# Varying an antibody Fv against a YciI family protein

The target was a YciI family protein from a Chloroflexota bacterium, possibly a single domain of it. The site was largely helical, with nearby loops and a little strand, and mixed acidic, polar and hydrophobic side chains. Nothing was measured experimentally: all structures and binding outcomes were computed predictions.

Target sequence: MKYILQMIVDESAWQNLTPEQMQPMIDEMERFNDQLRNGGAWVSGEGLDFSSNAKTVRVTDGERTVTDGPYGSAQEQLGGLWIIEAESIDDAVRWAKQVPMTNGSIEVRGLVPEE

Starting Fv: VH: QVQLQESGPGLVKPSETLSLTCTVSGGSTRSSYYYWGWIRQPPGKGLEWIGSIHKSGKTYYNPSLKSRVTISVDTSKNQFSLKMNSMTAADTAVYYCAREMIWLTGGPYHPHSGITLYWGQGTLVTVSS VL: QSALTQPPSVSGAPGQRVAISCTGSSALIGEDNPVHWYQQLPRTAPKLLIYGNNKRLSGVPDRFSGSQSGTSASLVITGLQPEDEADYFCQSNDKDTDAIVFGTGTKVTVL

The predicted pose of the binder on its target:
């Protein structure tokens, strides 16, 4: 069964990092990705650009408008995601506990089955 | 700590093809957040960016060199490579490989910033008959 | 091809101030196009000093500072030290071609 792991972070902490601070964090994330691959759990994974660079298409009574920025005004924003293969939500949570992060959340949710 | 090491011949004959490989250790060529670049410096002269590659296979080349340059990445070997055709004496230079960080700020996204914290030691390539 | 132009050389006595200009087109230097600075000691690879116009890497002395205004950037070294004698390069990305462009380089000589 497939699960999404959503990494939810306060982006302001990331925006203050120097290259010497940011690159080790990126490198640890790639080691976690390799652990998923070696465990046969990897389906896909992507990091997102900062939410300040997003555009949001809103539909109100059939009308489409485009606004700058994220869909919501929350302090924490989606920073990246994984799609993984796991036997249960508890197994997916076991993978989520291994994400190399100091602060933030990983929201684990099952995907609607395709079959 | 990531390390980059160039390898390849130090001497190339005119009109032949230069082939260099950069071996990455302490880091991964699979990351979405890096470009893998080649930069050269003729003796006593400035730095010239040759080109860069992302793990996706997306490449950017210096427009003045594009017609004779190919950069590739082999993620299974954790290596990336430079091939440069039709070498001349003007191509004599120290060749560096480098890891370029994607610039991420609250402002406009610059996927190819060229911010380079990690450089190889450089390898001198001399073009001579 | 776009170019980032630097003076070929600048010099100063120990303790003095030197400034290195970096000028280019609006495709190379502007509000959304930051400049980075590298120091290169003899027979070594370049070392990043300043990124994002004015941010110092960890361990870079406070006497190094960067700025950007219009289509120009500047690296200033105050309190010049003998170990600052090196080549200095600015670097940006050409927003029209996505090419990385290094400046022509400046040799700093300490008298």

Numbering runs sequentially along each chain. Antibody residues are marked VH or VL, and unmarked residues belong to the target. Each round modified the reference, meaning the best design so far.

## Round 1

Glycine went in place of VH Ser31, asparagine of VH Ser32, arginine of VH Tyr33 and valine of VL Leu57. The bottom line was much poorer predicted binding.

In CDR-H1, the serines had only grazed the target while VH Tyr33 rested on Ile26; in CDR-L2, VL Leu57 lay against Glu20. The variant had no reliable pose, so the cause could not be traced.

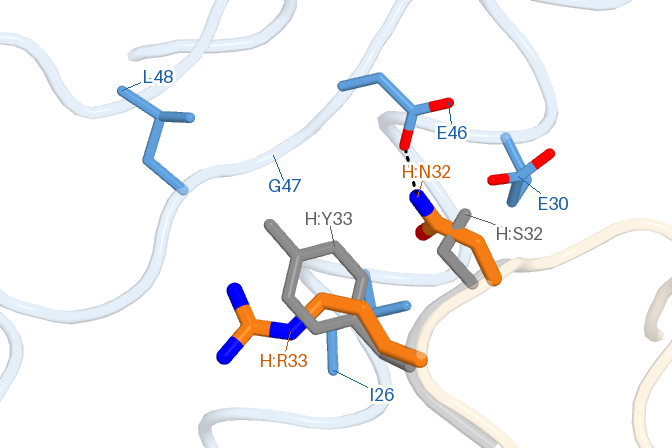
Arginine in place of VH Tyr33 and asparagine of VH Ser32, near Ile26, Glu30 and Glu46, with old side chains gray, new ones orange and target residues blue. Here and below, any dashes link polar atoms that lie close in one sampled model; the discussion ignores those that don't recur across predictions.

## Round 2

This round put isoleucine in place of VH Thr29, arginine of VH Tyr109, leucine of VH Ile115 and glycine of VL Asp32. The predicted strength of binding held about level.

VH Tyr109 in CDR-H3 had brushed Asp49 and Asn53, whereas arginine formed a salt bridge with Asp49. Such pairs may gain little when exposed to water. The other positions made little or no contact, and nothing was kept.

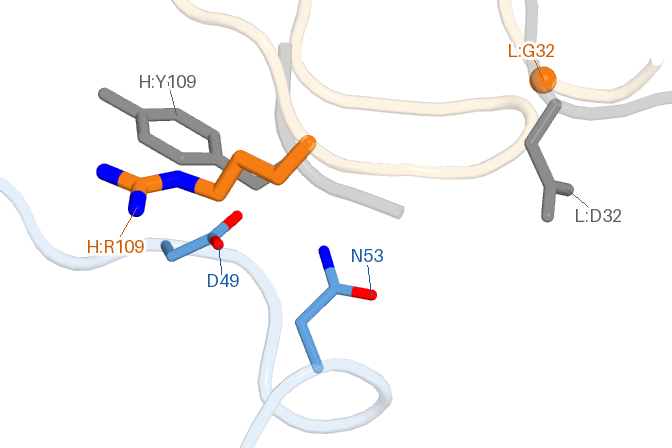
Arginine in place of VH Tyr109 and glycine of VL Asp32, shown with Asp49 and Asn53.

## Round 3

Histidine went in place of VH Ser28, glycine of VH Ile115, valine of VL Tyr51 and asparagine of VL Leu57. Predicted affinity came out far behind the reference.

VH His28 still met Glu30 and framework VL Val51 still met Pro19, but VL Asn57 almost left Glu20 and VH Gly115 no longer reached Pro19. Although some contacts appeared elsewhere, VH Tyr34 lost its hydrogen bonds to Asp27 and the Gln23 backbone. Smaller side chains around Pro19 and Glu20 may have unsettled the fit.

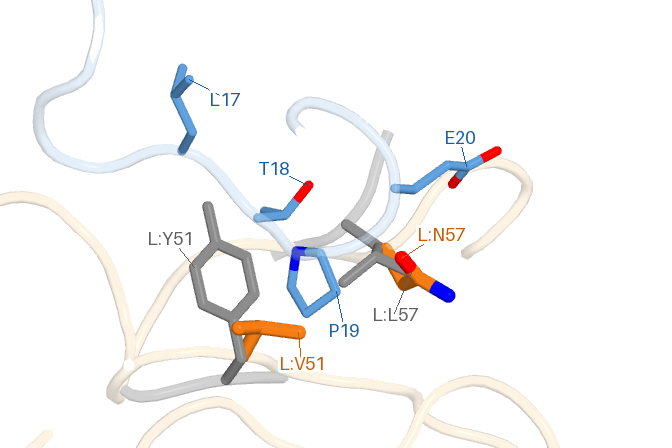
Valine in place of VL Tyr51 and asparagine of VL Leu57, near Pro19 and Glu20.

## Round 4

The changes were arginine in place of VH Tyr33, proline of VH Gly106, asparagine of VH Gly107 and leucine of VH Ile115. The upshot was improved predicted binding, and this became the reference.

Where glycine had only skimmed the surface, VH Pro106 packed against Gln15 and Phe50 and made a backbone hydrogen bond to Ser52. VH Asn107 retained the backbone bond to Asn53, and VH Thr105 added another. VH Leu115 settled onto Pro19, while VH Arg33 kept the Ile26 contact. Proline plausibly stiffened CDR-H3 and supplied nonpolar surface, though no change was isolated.

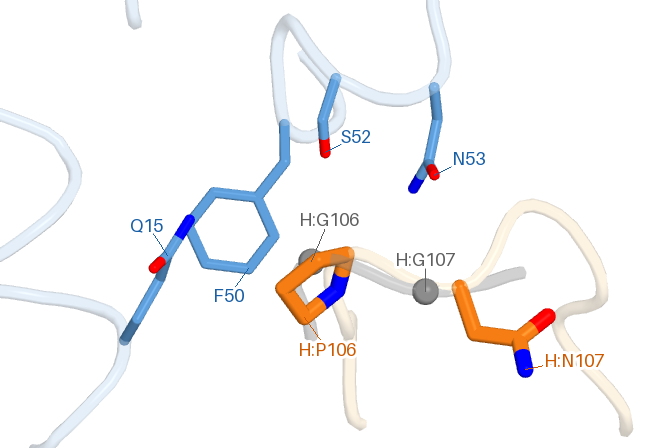
Proline in place of VH Gly106 and asparagine of VH Gly107, beside Gln15, Phe50, Ser52 and Asn53.

## Round 5

With glycine in place of VH Tyr34 and methionine of VH Leu117, the predicted strength of binding shrank sharply.

VH Tyr34 had lain across Gln23, Ile26 and Asp27, combining packing with hydrogen bonds. VH Leu117 in CDR-H3 had covered Pro19, Glu20 and Gln23. No dependable pose remained, and removing the tyrosine ring seemed the likelier cause.

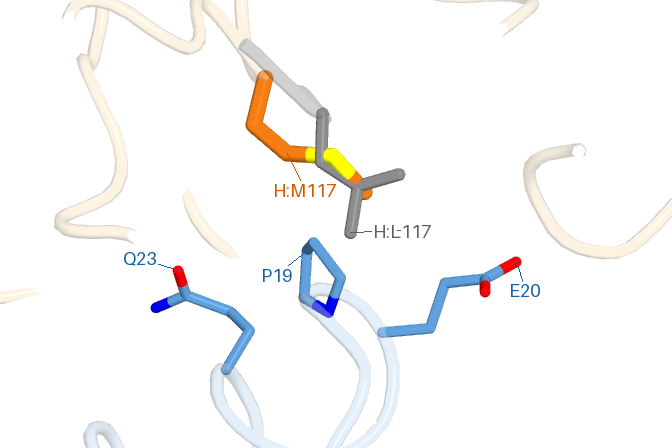
Methionine in place of VH Leu117, near Pro19, Glu20 and Gln23.

## Round 6

Glycine went in place of both VH Pro106 and VH Asn107, arginine of VH Pro108 and histidine of VH Leu117. Predicted affinity came out about even with the reference, which stayed.

The glycines preserved the backbone bonds to Ser52 and Asn53, but the proline's packing and the VH Thr105 bond disappeared. VH Arg108 made no lasting contact. VH His117 gave up Pro19 and hydrogen-bonded to Gln23, perhaps compensating. VH Pro106 therefore did not appear essential.

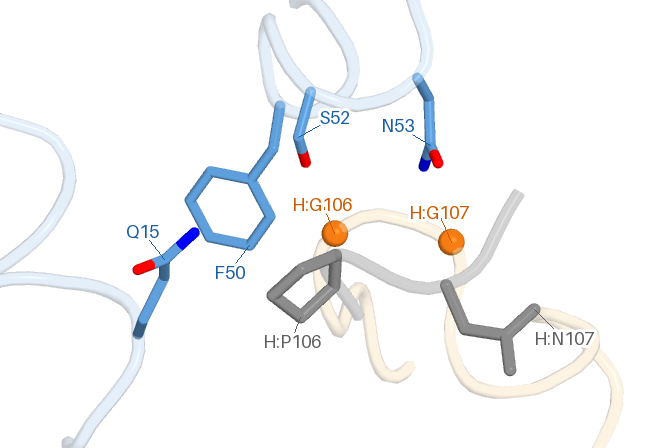
Glycine in place of VH Pro106 and VH Asn107, beside Gln15, Phe50, Ser52 and Asn53.

## Round 7

Tryptophan in place of VH Leu117 came with alanine in place of VL Ser58. The net result was much poorer predicted binding.

VL Ser58 in CDR-L2 had hydrogen-bonded to Thr18 and, through backbone, to Glu20. Alanine lacks its hydroxyl, and tryptophan might have crowded Pro19 and Glu20, but without a credible pose these remained guesses.

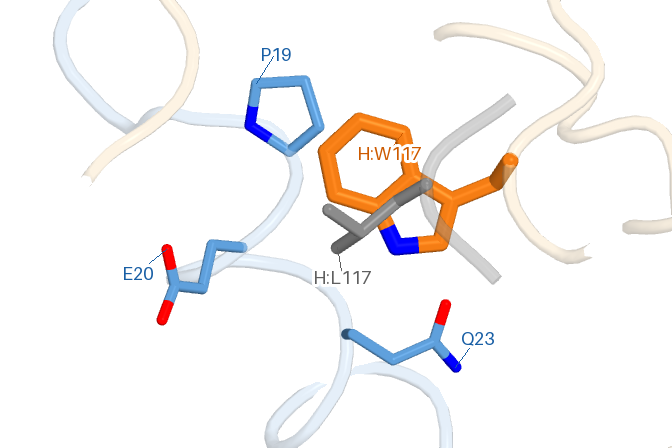
Tryptophan in place of VH Leu117, near Pro19, Glu20 and Gln23.

## Round 8

This variant had tyrosine in place of VH Arg33, proline of VH Tyr34, glutamate of VH Leu117 and leucine of VH Tyr118. Its predicted binding strength fell steeply.

No trustworthy pose emerged. The rings of VH Tyr34 and VH Tyr118, which had flanked Gln23, were gone, and VH Glu117 may have been repelled by Glu20.

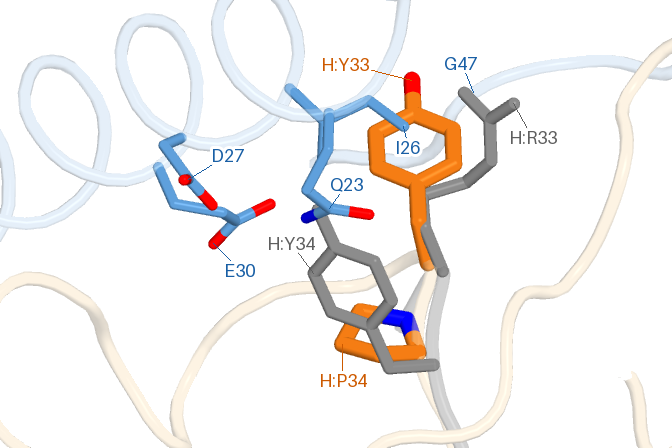
Proline in place of VH Tyr34 and tyrosine of VH Arg33, near Gln23, Ile26 and Asp27.

## Round 9

With valine in place of VH Arg33 and phenylalanine of VH Met101, predicted affinity finished far behind the reference.

VH Met101 in CDR-H3 had nestled among Pro19, Met22, Gln23 and Ile26. A rigid ring might not follow that surface, and valine might fall short of Ile26, which both tyrosine and arginine had reached. The pose was too uncertain to tell.

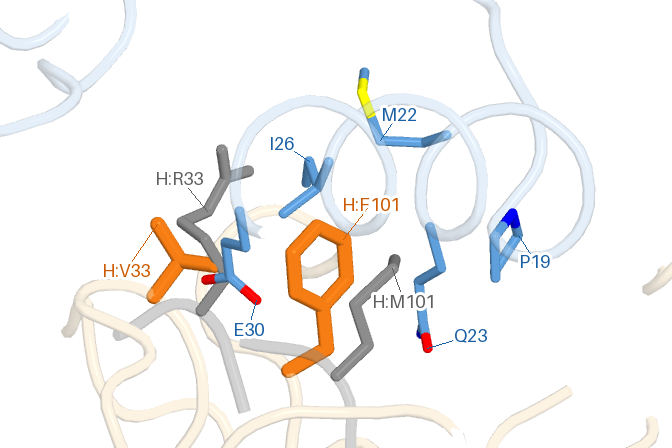
Phenylalanine in place of VH Met101 and valine of VH Arg33, near Pro19, Met22, Gln23 and Ile26.

## Round 10

Asparagine went in place of VH Gly26, serine of VH Tyr34, glycine of VH Leu104 and isoleucine of VL Ser58. In sum, predicted binding was much poorer.

VH Gly26 had been peripheral, but the other changes removed the ring over Gln23, the CDR-H3 leucine against Asp49 and Phe50, and the hydroxyl near Thr18. Any could have cost the variant a well-defined pose.

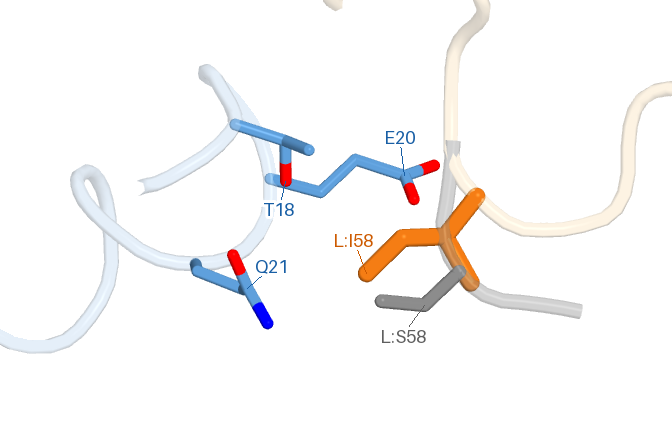
Isoleucine in place of VL Ser58, near Thr18, Glu20 and Gln21.

## Round 11

For glutamate in place of VH Tyr34 with phenylalanine of VH Leu104, the predicted strength of binding dropped greatly.

No reliable pose was found. Glutamate would put negative charge where tyrosine had bonded to Asp27, a probable mismatch. The fit of phenylalanine against Phe50 could not be judged separately.

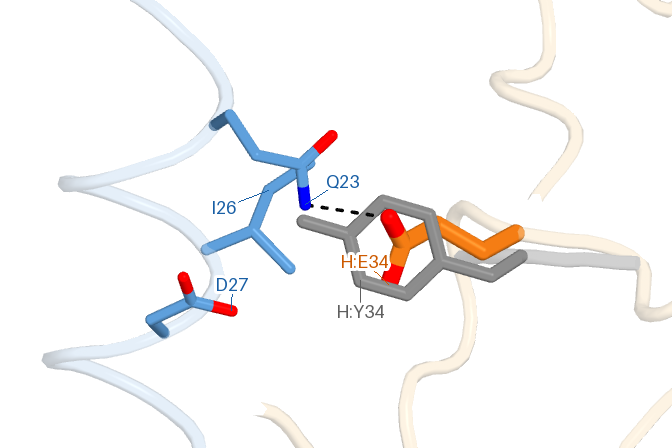
Glutamate in place of VH Tyr34, near Gln23, Ile26 and Asp27.

## Round 12

Threonine went in place of VH Gly26, isoleucine of VH Ser31, phenylalanine of VH Tyr118 and asparagine of VL Ser58. Predicted affinity trailed the reference by a wide margin.

VH Ser31 had touched Glu30, and VH Tyr118 had leaned on Gln23. With no dependable pose, contacts gave no explanation, although replacing VL Ser58 had again accompanied a large loss.

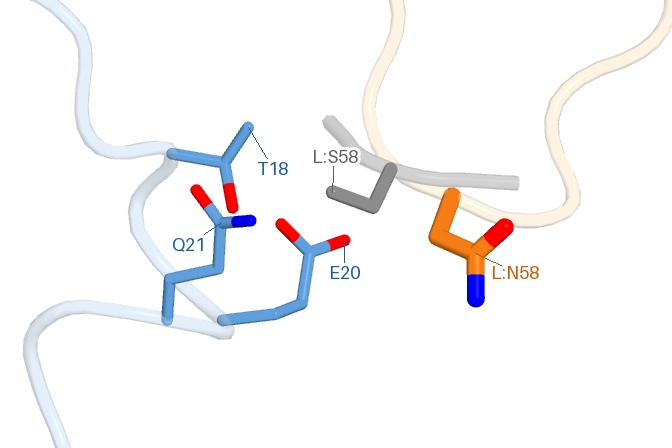
Asparagine in place of VL Ser58, near Thr18, Glu20 and Gln21.

## Round 13

Arginine went in place of VH Pro108 and methionine of VH Leu117. The bottom line was improved predicted binding, so both changes entered the reference.

VH Arg108, like proline, only brushed Asn53. VH Met117 kept Pro19 and Glu20 but released Gln23, while VH Arg30 newly packed against Arg37. These contacts did not clearly explain the gain. Methionine's acceptance here did point toward VH Gly34 as the trouble in round 5.

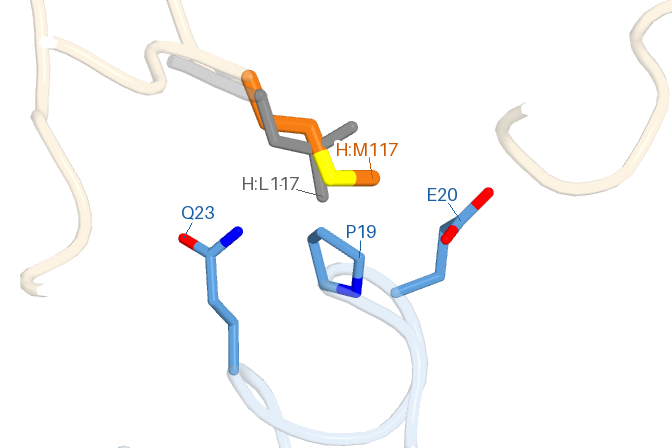
Methionine in place of VH Leu117, near Pro19, Glu20 and Gln23.

## Round 14

With leucine in place of VH Ser31 and phenylalanine of VH Tyr34, the predicted strength of binding declined sharply.

VH Leu31 added Ile26 to the serine's Glu30 contact. VH Phe34 still packed against Gln23 and Ile26 but lost the hydrogen bonds to Asp27 and the Gln23 backbone, and VH Arg30 stopped packing on Arg37. This suggested that the tyrosine hydroxyl mattered, though the leucine could have contributed.

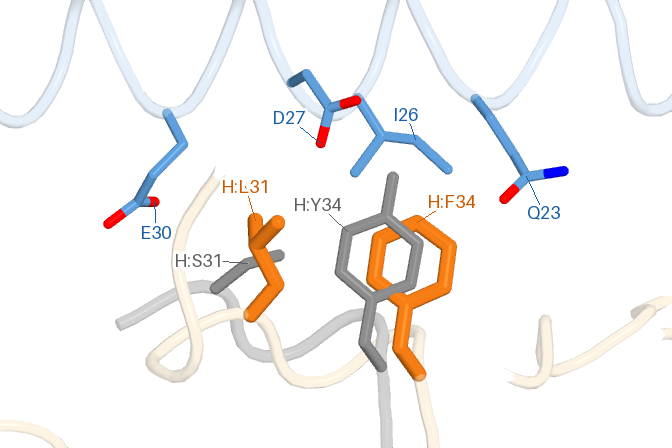
Phenylalanine in place of VH Tyr34 and leucine of VH Ser31, near Gln23, Ile26, Asp27 and Glu30.

## Round 15

The changes were tyrosine in place of VH Ser28, lysine of VH Arg99, asparagine of VH Arg108 and tyrosine of VL Leu57. Set against the reference, predicted affinity came out far behind.

VH Tyr28 gained packing on Glu30 and VH Asn108 engaged Asn53, while VL Tyr57 lost Pro19. In CDR-H3, VH Lys99 kept arginine's hydrogen bond to Gln23 but not its salt bridge with Asp27, and VH Tyr34 again lost its hydrogen bonds. New peripheral contacts apparently could not offset central losses.

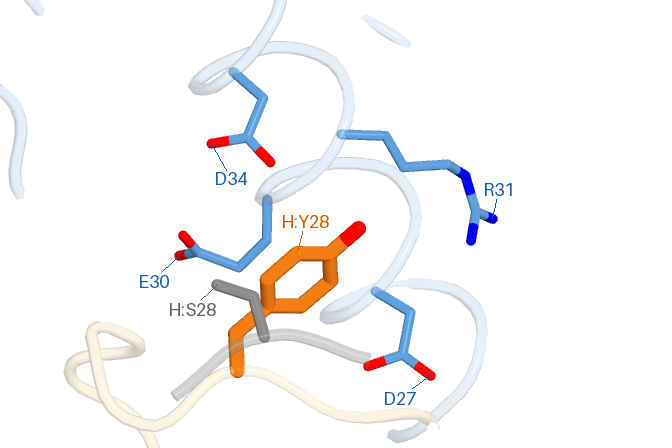
Tyrosine in place of VH Ser28, near Asp27, Glu30, Arg31 and Asp34.

## The resulting design

The round 13 variant was the best overall, with a confidently modelled interface and far better predicted binding than the start. It carried VH Arg33, Pro106, Asn107, Arg108, Leu115 and Met117.

Final Fv: VH: QVQLQESGPGLVKPSETLSLTCTVSGGSTRSSRYYWGWIRQPPGKGLEWIGSIHKSGKTYYNPSLKSRVTISVDTSKNQFSLKMNSMTAADTAVYYCAREMIWLTPNRYHPHSGLTMYWGQGTLVTVSS VL: QSALTQPPSVSGAPGQRVAISCTGSSALIGEDNPVHWYQQLPRTAPKLLIYGNNKRLSGVPDRFSGSQSGTSASLVITGLQPEDEADYFCQSNDKDTDAIVFGTGTKVTVL

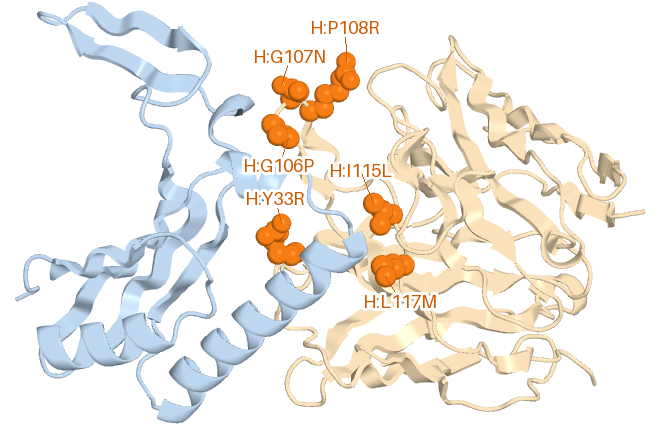
The whole final complex, with the target pale blue, the Fv pale orange and side chains differing from the start as orange spheres.

## What this target wants

The predictions favored a polar core at Gln23 and Asp27, held by the ring and hydroxyl of VH Tyr34 and the guanidinium of VH Arg99, with VH Tyr118 alongside. Around Pro19 they favored moderately sized nonpolar side chains at VH 101, 115 and 117 and VL 57, plus VL Tyr51, although histidine was tolerated at VH 117. They also favored a long side chain at VH 33 reaching Ile26, a small serine at VL 58 beside Glu20, leucine at VH 104 against Phe50, and CDR-H3 backbone bonds to Ser52 and Asn53.

The predictions argued against replacing VH Tyr34 or VL Ser58, placing acids near Glu20 or Asp27, and putting large rings at VH 101 or 117. Because changes always came in groups, each single-position preference remains an inference.